# Design review: a minibinder for a Mycobacteriales polyketide cyclase

The starting design is a 90-residue minibinder that lays its first strand alongside the N-terminal strand of a polyketide cyclase from Mycobacteriales and rests its second helix on a neighbouring helical patch. All structures and outcomes here are computed, and none has been checked by experiment.

Target sequence: MGIVTTSSETAFPQSAETVYDFVTNPANWTKTYPGSAHIEGLPDRLPLQVGDTWSEAGPDGQQIYTWHLAIAMRPRLWVFNSVGRLGHDRDGNGGMDGRITVQYQFTRPGPDVTLFSRTMTIEAYKESPLPDALFRIVNPANIDRYHAAVARELAGV

Starting binder: MSENSSDIIISLQKAPNGDYKLIVRWKTKNKEKLKELEKLIKELNDEVKIEREKLGEFAIVDLEVNVPASKKKKLNEVFDRLGELVKDYN

Modelled complex:
Amino acid sequence: MGIVTTSSETAFPQSAETVYDFVTNPANWTKTYPGSAHIEGLPDRLPLQVGDTWSEAGPDGQQIYTWHLAIAMRPRLWVFNSVGRLGHDRDGNGGMDGRITVQYQFTRPGPDVTLFSRTMTIEAYKESPLPDALFRIVNPANIDRYHAAVARELAGV
Amino acid sequence: MSENSSDIIISLQKAPNGDYKLIVRWKTKNKEKLKELEKLIKELNDEVKIEREKLGEFAIVDLEVNVPASKKKKLNEVFDRLGELVKDYN
């Protein structure tokens, strides 16, 4: 069995509520997270509630993930996961069998400064290899690109 | 994890100052790949913490390395090569 965990902490000048509301809306992922191209199945309301699900896919509708919101404690904590076949194509082929859990934490060292802590844990079940796409998702450059894109979007509001 | 199978744990942590900590624990019968792992991670920092164990036919290597923010480009390259190294461990 393979386990890959990445974590990062980034400071933003906006309030915790502002940062939380932006990053916990999956519709924003296609303009911030490298490789995220399509978000489908979101409820028509925000904030999302525990038990809500949505799907995410890369370009061409490939690398499909079905996400489930497990914890939502605005503006401090947001945890979502996907279990089963992860990153498969439109026909259900490819990807890996496992679990991805993503945890967002928000702390406030000051009134207009937010520390955004993001942890992604990926568990590959023993019969699945670790796919190349996994190491692209967790690559330090992709994490940096994500945080830079979030900073740009938040600064534009 | 358990039993008579290979397993691997990779942890990459980025601090607010931009420094990284990389942790790799690999249990495998393939001692040659463990040597490759050690060589690869040492490209990041000569001051890598290494613990080695034997468990029957398995060897276990536990690596911890601190990577300054100034070496981010090297970390990106090494991390891609790490992915290539470990994808065949099954």

Binder residues Ser6, Ile8, Ile10, Leu12 and Lys14 form a ladder of backbone hydrogen bonds with the target from Met1 to Glu9. The binder's second helix covers the target's nonpolar Phe135, Val138 and Pro140. Beside that patch, target Asp144 meets binder Lys14, Tyr20 and Lys72.

Each candidate is made from, and compared with, the best design so far, called the reference. All mutations are in the binder.

## The helical patch and its acidic rim

The first candidate carries F79W, at a second-helix phenylalanine that lies against target Phe135, Val138, Asn139 and Pro140. It comes out ahead in the prediction and becomes the reference. Trp79 keeps those contacts, reaches target Val4 and Thr6, and hydrogen bonds to the backbone of Phe135, which binder Leu82 now also touches. The larger ring probably fills the space between the target's strand and helix, and its NH supplies a donor that phenylalanine lacks.

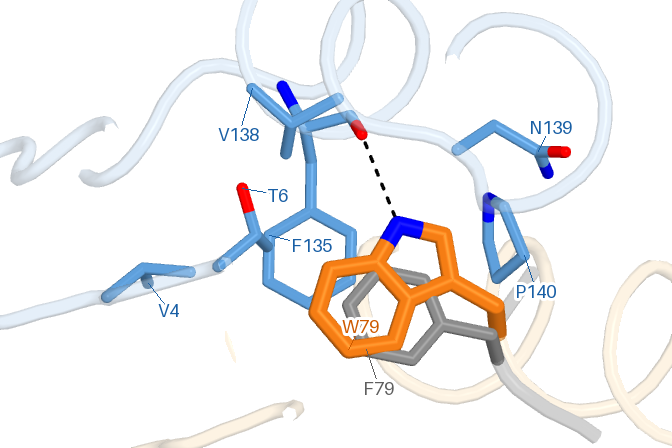
F79W, with the old side chain in gray, the new one in orange, and target Val4, Thr6, Phe135, Val138, Asn139 and Pro140 in blue. Only one of the repeated predictions is pictured each time, with dashes for its possible hydrogen bonds; some don't hold up in repeat predictions, and the text doesn't count them.

K72N replaces a lysine on the same helix that leans on target Asp144 and forms a salt bridge with it. The modelled interaction is about as strong as before, so the reference stands. Asn72 only grazes the aspartate. This salt bridge seems dispensable, perhaps because binder Lys14 and Tyr20 already serve the same carboxylate.

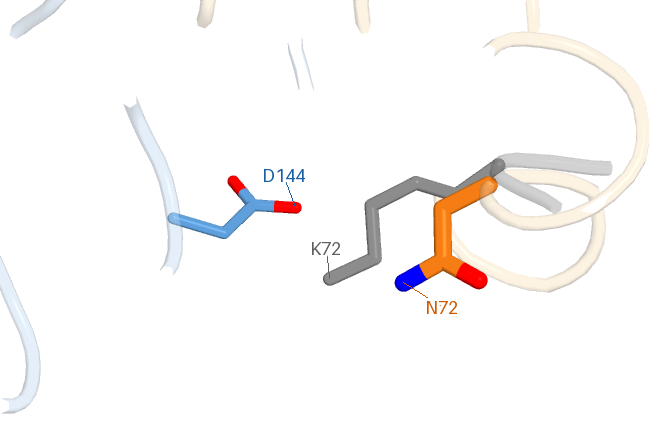
K72N beside target Asp144.

W79V puts valine in place of the tryptophan that spans from target Val4 and Thr6 to the helical patch. By the model, this candidate is less likely to bind, and Trp79 stays. Val79 hardly reaches the patch, while binder Asn76 and Leu82 lose their packing on target Ala141 and Phe135, respectively. Taken together, valine, phenylalanine and tryptophan suggest that this site rewards a large aromatic surface.

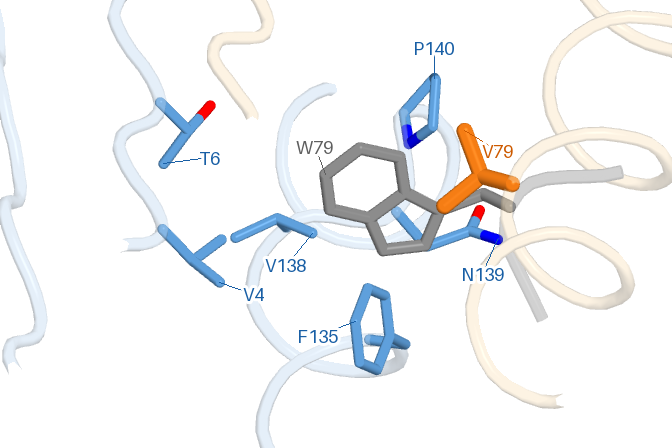
W79V among target Val4, Thr6, Phe135, Val138, Asn139 and Pro140.

## The ends of the strand and the target's carboxylates

The next candidate pairs D7S with P16V, at opposite ends of the binder's first strand. Asp7 only brushes target Met1, and Pro16 sits in a loop against target Glu9. The calculation favors the pair, and both enter the reference. Ser7 and Val16 touch the target much as their predecessors do, so the contacts do not explain the gain, and neither mutation can be credited alone.

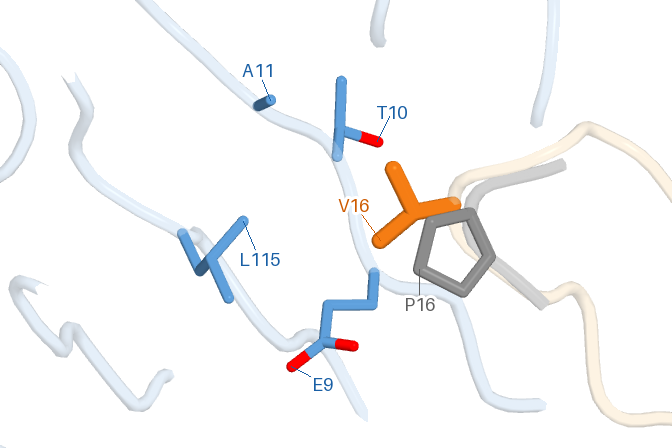
P16V with target Glu9, Thr10, Ala11 and Leu115.

K14L and K72A together replace both lysines that form salt bridges with target Asp144. The modelled interaction gets weaker, and neither mutation is kept. Leu14 preserves the backbone pairing and the contact with target Ser8, but Ala72 makes no lasting contact and both bridges are gone. Binder Asp80 gains a hydrogen bond to target Asn139. Since K72N is tolerated, the likely cost is leaving Asp144 without a positive partner, although this candidate does not separate the two mutations.

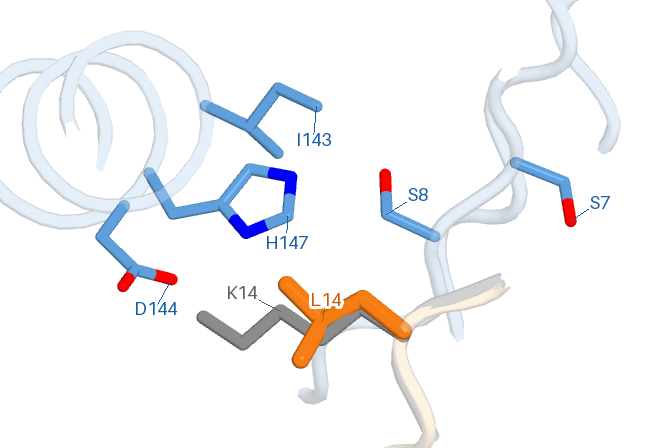
K14L with target Ser7, Ser8, Ile143, Asp144 and His147.

E84Y changes a second-helix glutamate that sits near the like charge of target Asp132. The prediction is essentially unmoved, and the reference keeps Glu84. Tyr84 makes only glancing contact with the aspartate. Any repulsion here is probably mild, as it often is between charges exposed to water.

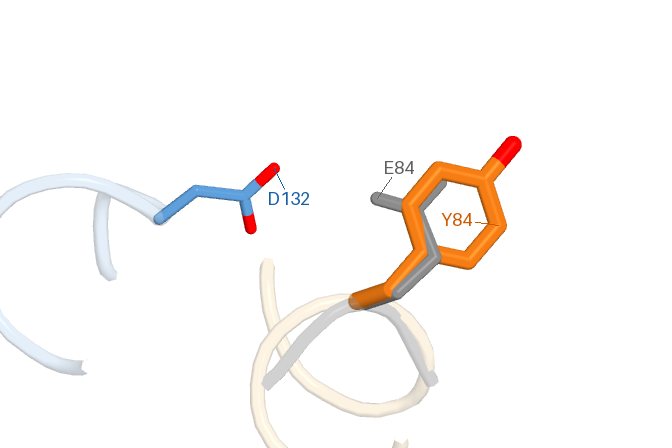
E84Y beside target Asp132.

## The side chains around Pro140 and Phe135

L12A alters the middle of the binder's first strand, where leucine pairs with the backbone of target Thr5 and Ser7 and rests its side chain on Pro140. The mutation is predicted to destabilize the complex and is dropped. Ala12 holds the backbone bonds but no longer reaches Pro140. Binder Lys72 and Val86 also lose their packing on target Asp144 and Phe135, although hydrogen bonds appear from binder Asp80 to target Asn139 and from binder Tyr89 to the backbone of target Ser128. The position appears to need nonpolar bulk as well as strand pairing.

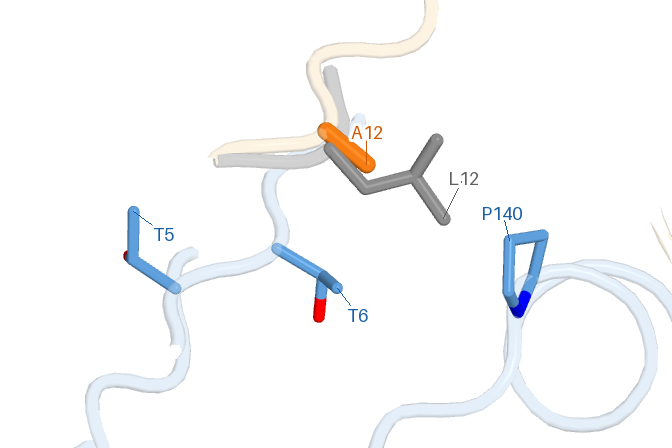
L12A with target Thr5, Thr6 and Pro140.

G83I adds a side chain to the second helix, where glycine scarcely meets target Asp132 and Phe135. This candidate finishes level with the reference in the prediction and is not adopted. Ile83 lies against Phe135, binder Lys87 forms a salt bridge with Asp132, and binder Tyr89 touches target Ser128. However, binder Ile10 loses Phe135, and binder Tyr20 and Leu75 lose target Pro140. The added bulk seems to trade existing packing for new packing.

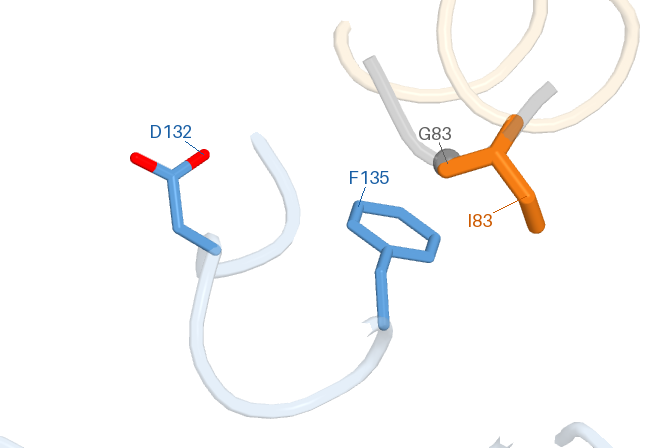
G83I with target Asp132 and Phe135.

K14Y replaces the strand lysine that pairs with target Ser7 and Glu9, touches Ser8 and bridges to Asp144. It is disfavored by the calculation, so Lys14 remains. Tyr14 lies against target Ser8 and Ile143 but gives up the salt bridge and the backbone bond to Glu9. Binder Tyr20 also loses its contacts with target Pro140 and Asp144, while binder Asp80 gains the bond to target Asn139. An uncharged ring probably disturbs the polar network around Asp144, which fits the result for the candidate containing K14L.

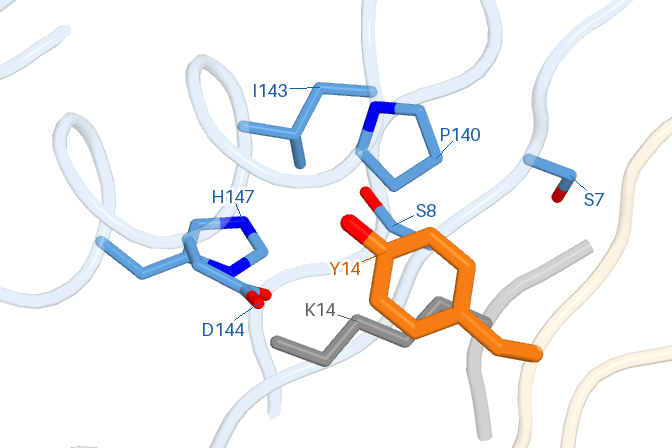
K14Y with target Ser7, Ser8, Pro140, Ile143, Asp144 and His147.

K72T and L75F come together on the second helix, where Lys72 bridges to target Asp144 and Leu75 touches target Pro140. By the model, binding is about equally likely, and the reference is unchanged. Thr72 barely reaches Asp144, and binder Tyr20 loses its hydrogen bond there. Phe75 still covers Pro140, and binder Leu12 gains contact with target Thr6. Unless the two effects cancel, position 72 again looks tolerant and position 75 accepts another nonpolar residue.

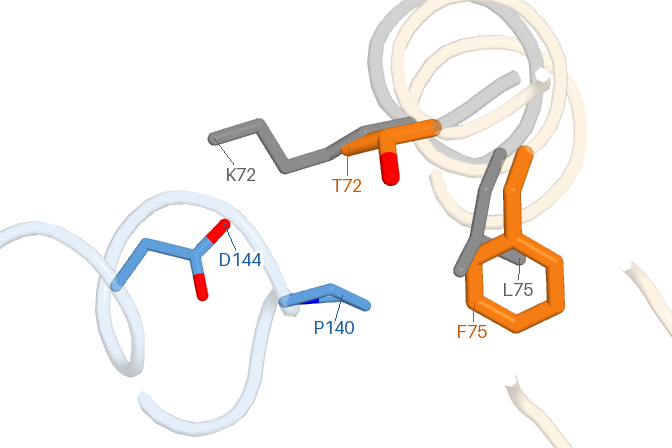
K72T and L75F with target Pro140 and Asp144.

Another candidate combines L12F and L75K, changing two leucines that both rest on target Pro140. It comes out behind in the prediction, and the leucines stay. Phe12 touches target Thr6 and Pro140, but Lys75 finds no steady partner. Binder Tyr20, Lys72 and Trp79 lose their packing on target Pro140, Asp144 and Val4, respectively, while binder Lys87 gains a salt bridge to target Asp132. Either a charge in this nonpolar cluster or crowding by the new ring could be responsible.

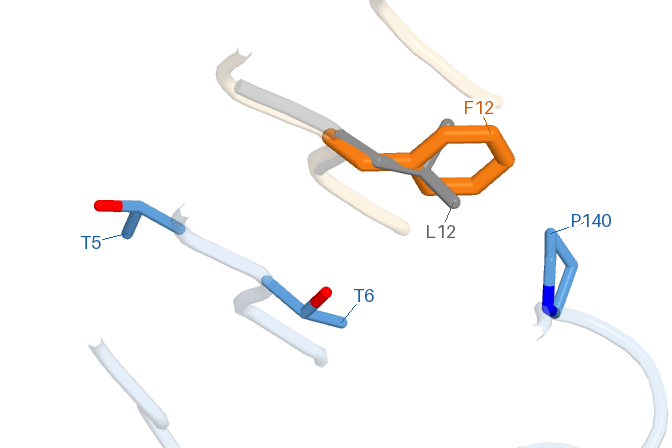
L12F with target Thr5, Thr6 and Pro140.

## Along the paired strand and the second helix

I8T and A15E both lie on the first strand. Ile8 pairs with the backbone of target Met1 and Ile3, and Ala15 lightly touches target Glu9. The modelled interaction weakens, and the pair is set aside. Both new residues keep the old contacts, but the binder's C-terminal end loosens: Val86 loses target Phe135, and Lys87 and Tyr89 lose hydrogen bonds to the backbones of target Leu130 and Gly2, although Lys87 gains the bridge to target Asp132. Threonine may offer too little nonpolar support, or Glu15 may be repelled by Glu9.

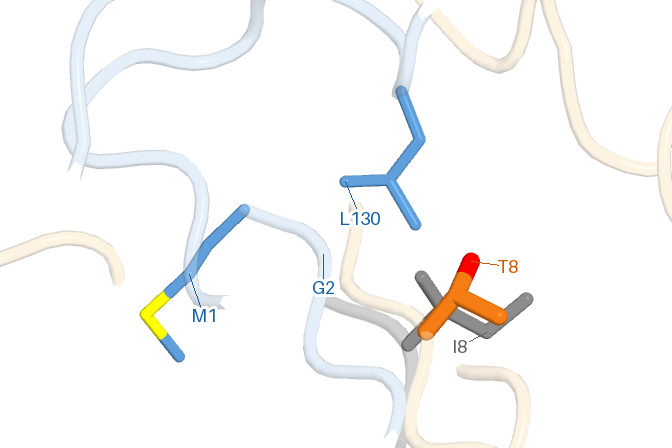
I8T with target Met1, Gly2 and Leu130.

N76S shortens a second-helix asparagine that touches target Ala141 and hydrogen bonds to its backbone. The mutation is predicted to stabilize the complex and joins the reference. Ser76 keeps the bond to Ala141 and adds backbone and side-chain hydrogen bonding with target Asn139. The smaller polar residue plausibly lets the helix settle closer. Binder Asp80 also bonds to Asn139, but that bond appears in disfavored candidates too and is unlikely to explain the gain alone.

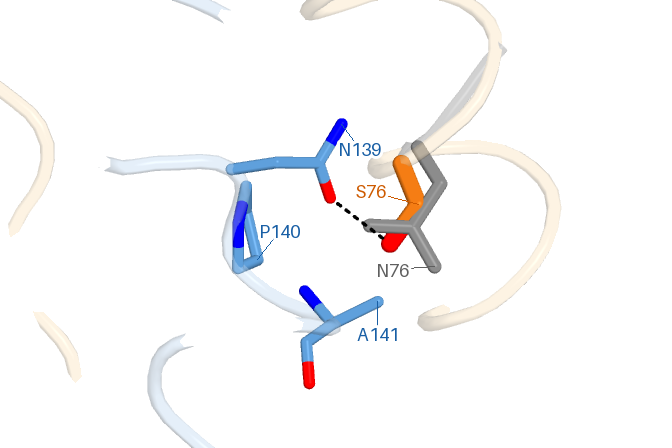
N76S with target Asn139, Pro140 and Ala141.

V86M exchanges a valine that lies against target Phe135 near the end of the second helix. The calculation shows no real preference, so Val86 is retained. Met86 touches the same ring, and binder Ser5 gains contact with target Glu127. Binder Lys87 swaps its backbone bond with target Leu130 for the bridge to Asp132, while binder Lys72 loses its salt bridge and Trp79 loses target Thr6. Either nonpolar side chain seems adequate here.

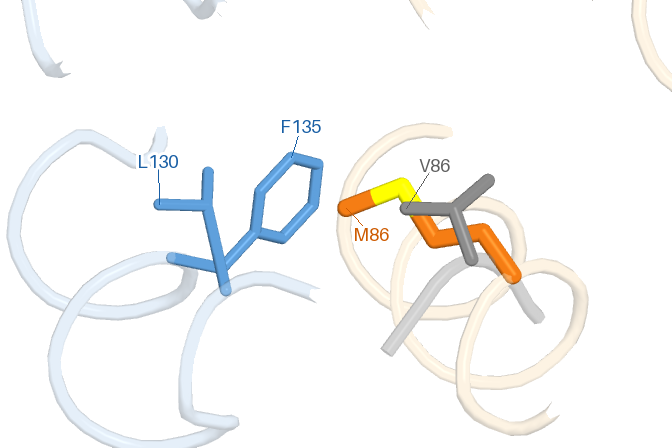
V86M with target Leu130 and Phe135.

Q13K places a positive charge on the first strand, where glutamine only skims target Ser7. The modelled interaction holds about steady, and the mutation is not carried forward. Lys13 has equally little contact, which probably explains why the change hardly matters.

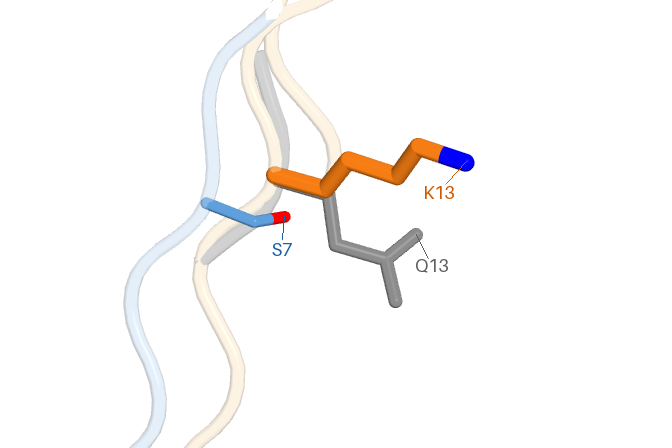
Q13K beside target Ser7.

## The whole interface

The best design carries D7S, P16V, N76S and F79W. By the model, it is far more likely to bind than the starting design, and its interface is predicted with confidence.

Final binder: MSENSSSIIISLQKAVNGDYKLIVRWKTKNKEKLKELEKLIKELNDEVKIEREKLGEFAIVDLEVNVPASKKKKLSEVWDRLGELVKDYN

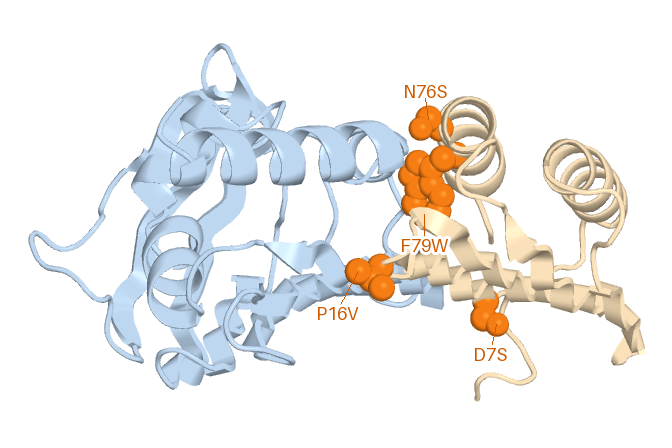
The final complex, with the target in pale blue, the binder in pale orange and the side chains that differ from the start as orange spheres.

The predictions favor a binder that pairs with target Met1 to Glu9 through positions 6, 8, 10, 12 and 14 while covering the patch from Phe135 to Pro140. On the binder's helix, they favor tryptophan at 79, a small hydrogen-bonding serine at 76, and nonpolar residues at 75 and 86. On its strand, they favor leucine at 12 against target Pro140 and lysine at 14, which shares target Asp144 with binder Tyr20. Ser7 and Val16 are supported only as a pair.

The calculation disfavors shrinking binder position 12 or 79 and replacing Lys14 with tyrosine. It also disfavors K14L with K72A, L12F with L75K, and I8T with A15E. The single mutations tried at 13, 72, 83, 84 and 86 make little predicted difference, so preserving the packing around Pro140 and the Lys14 salt bridge appears to matter more than adding contacts at the rim.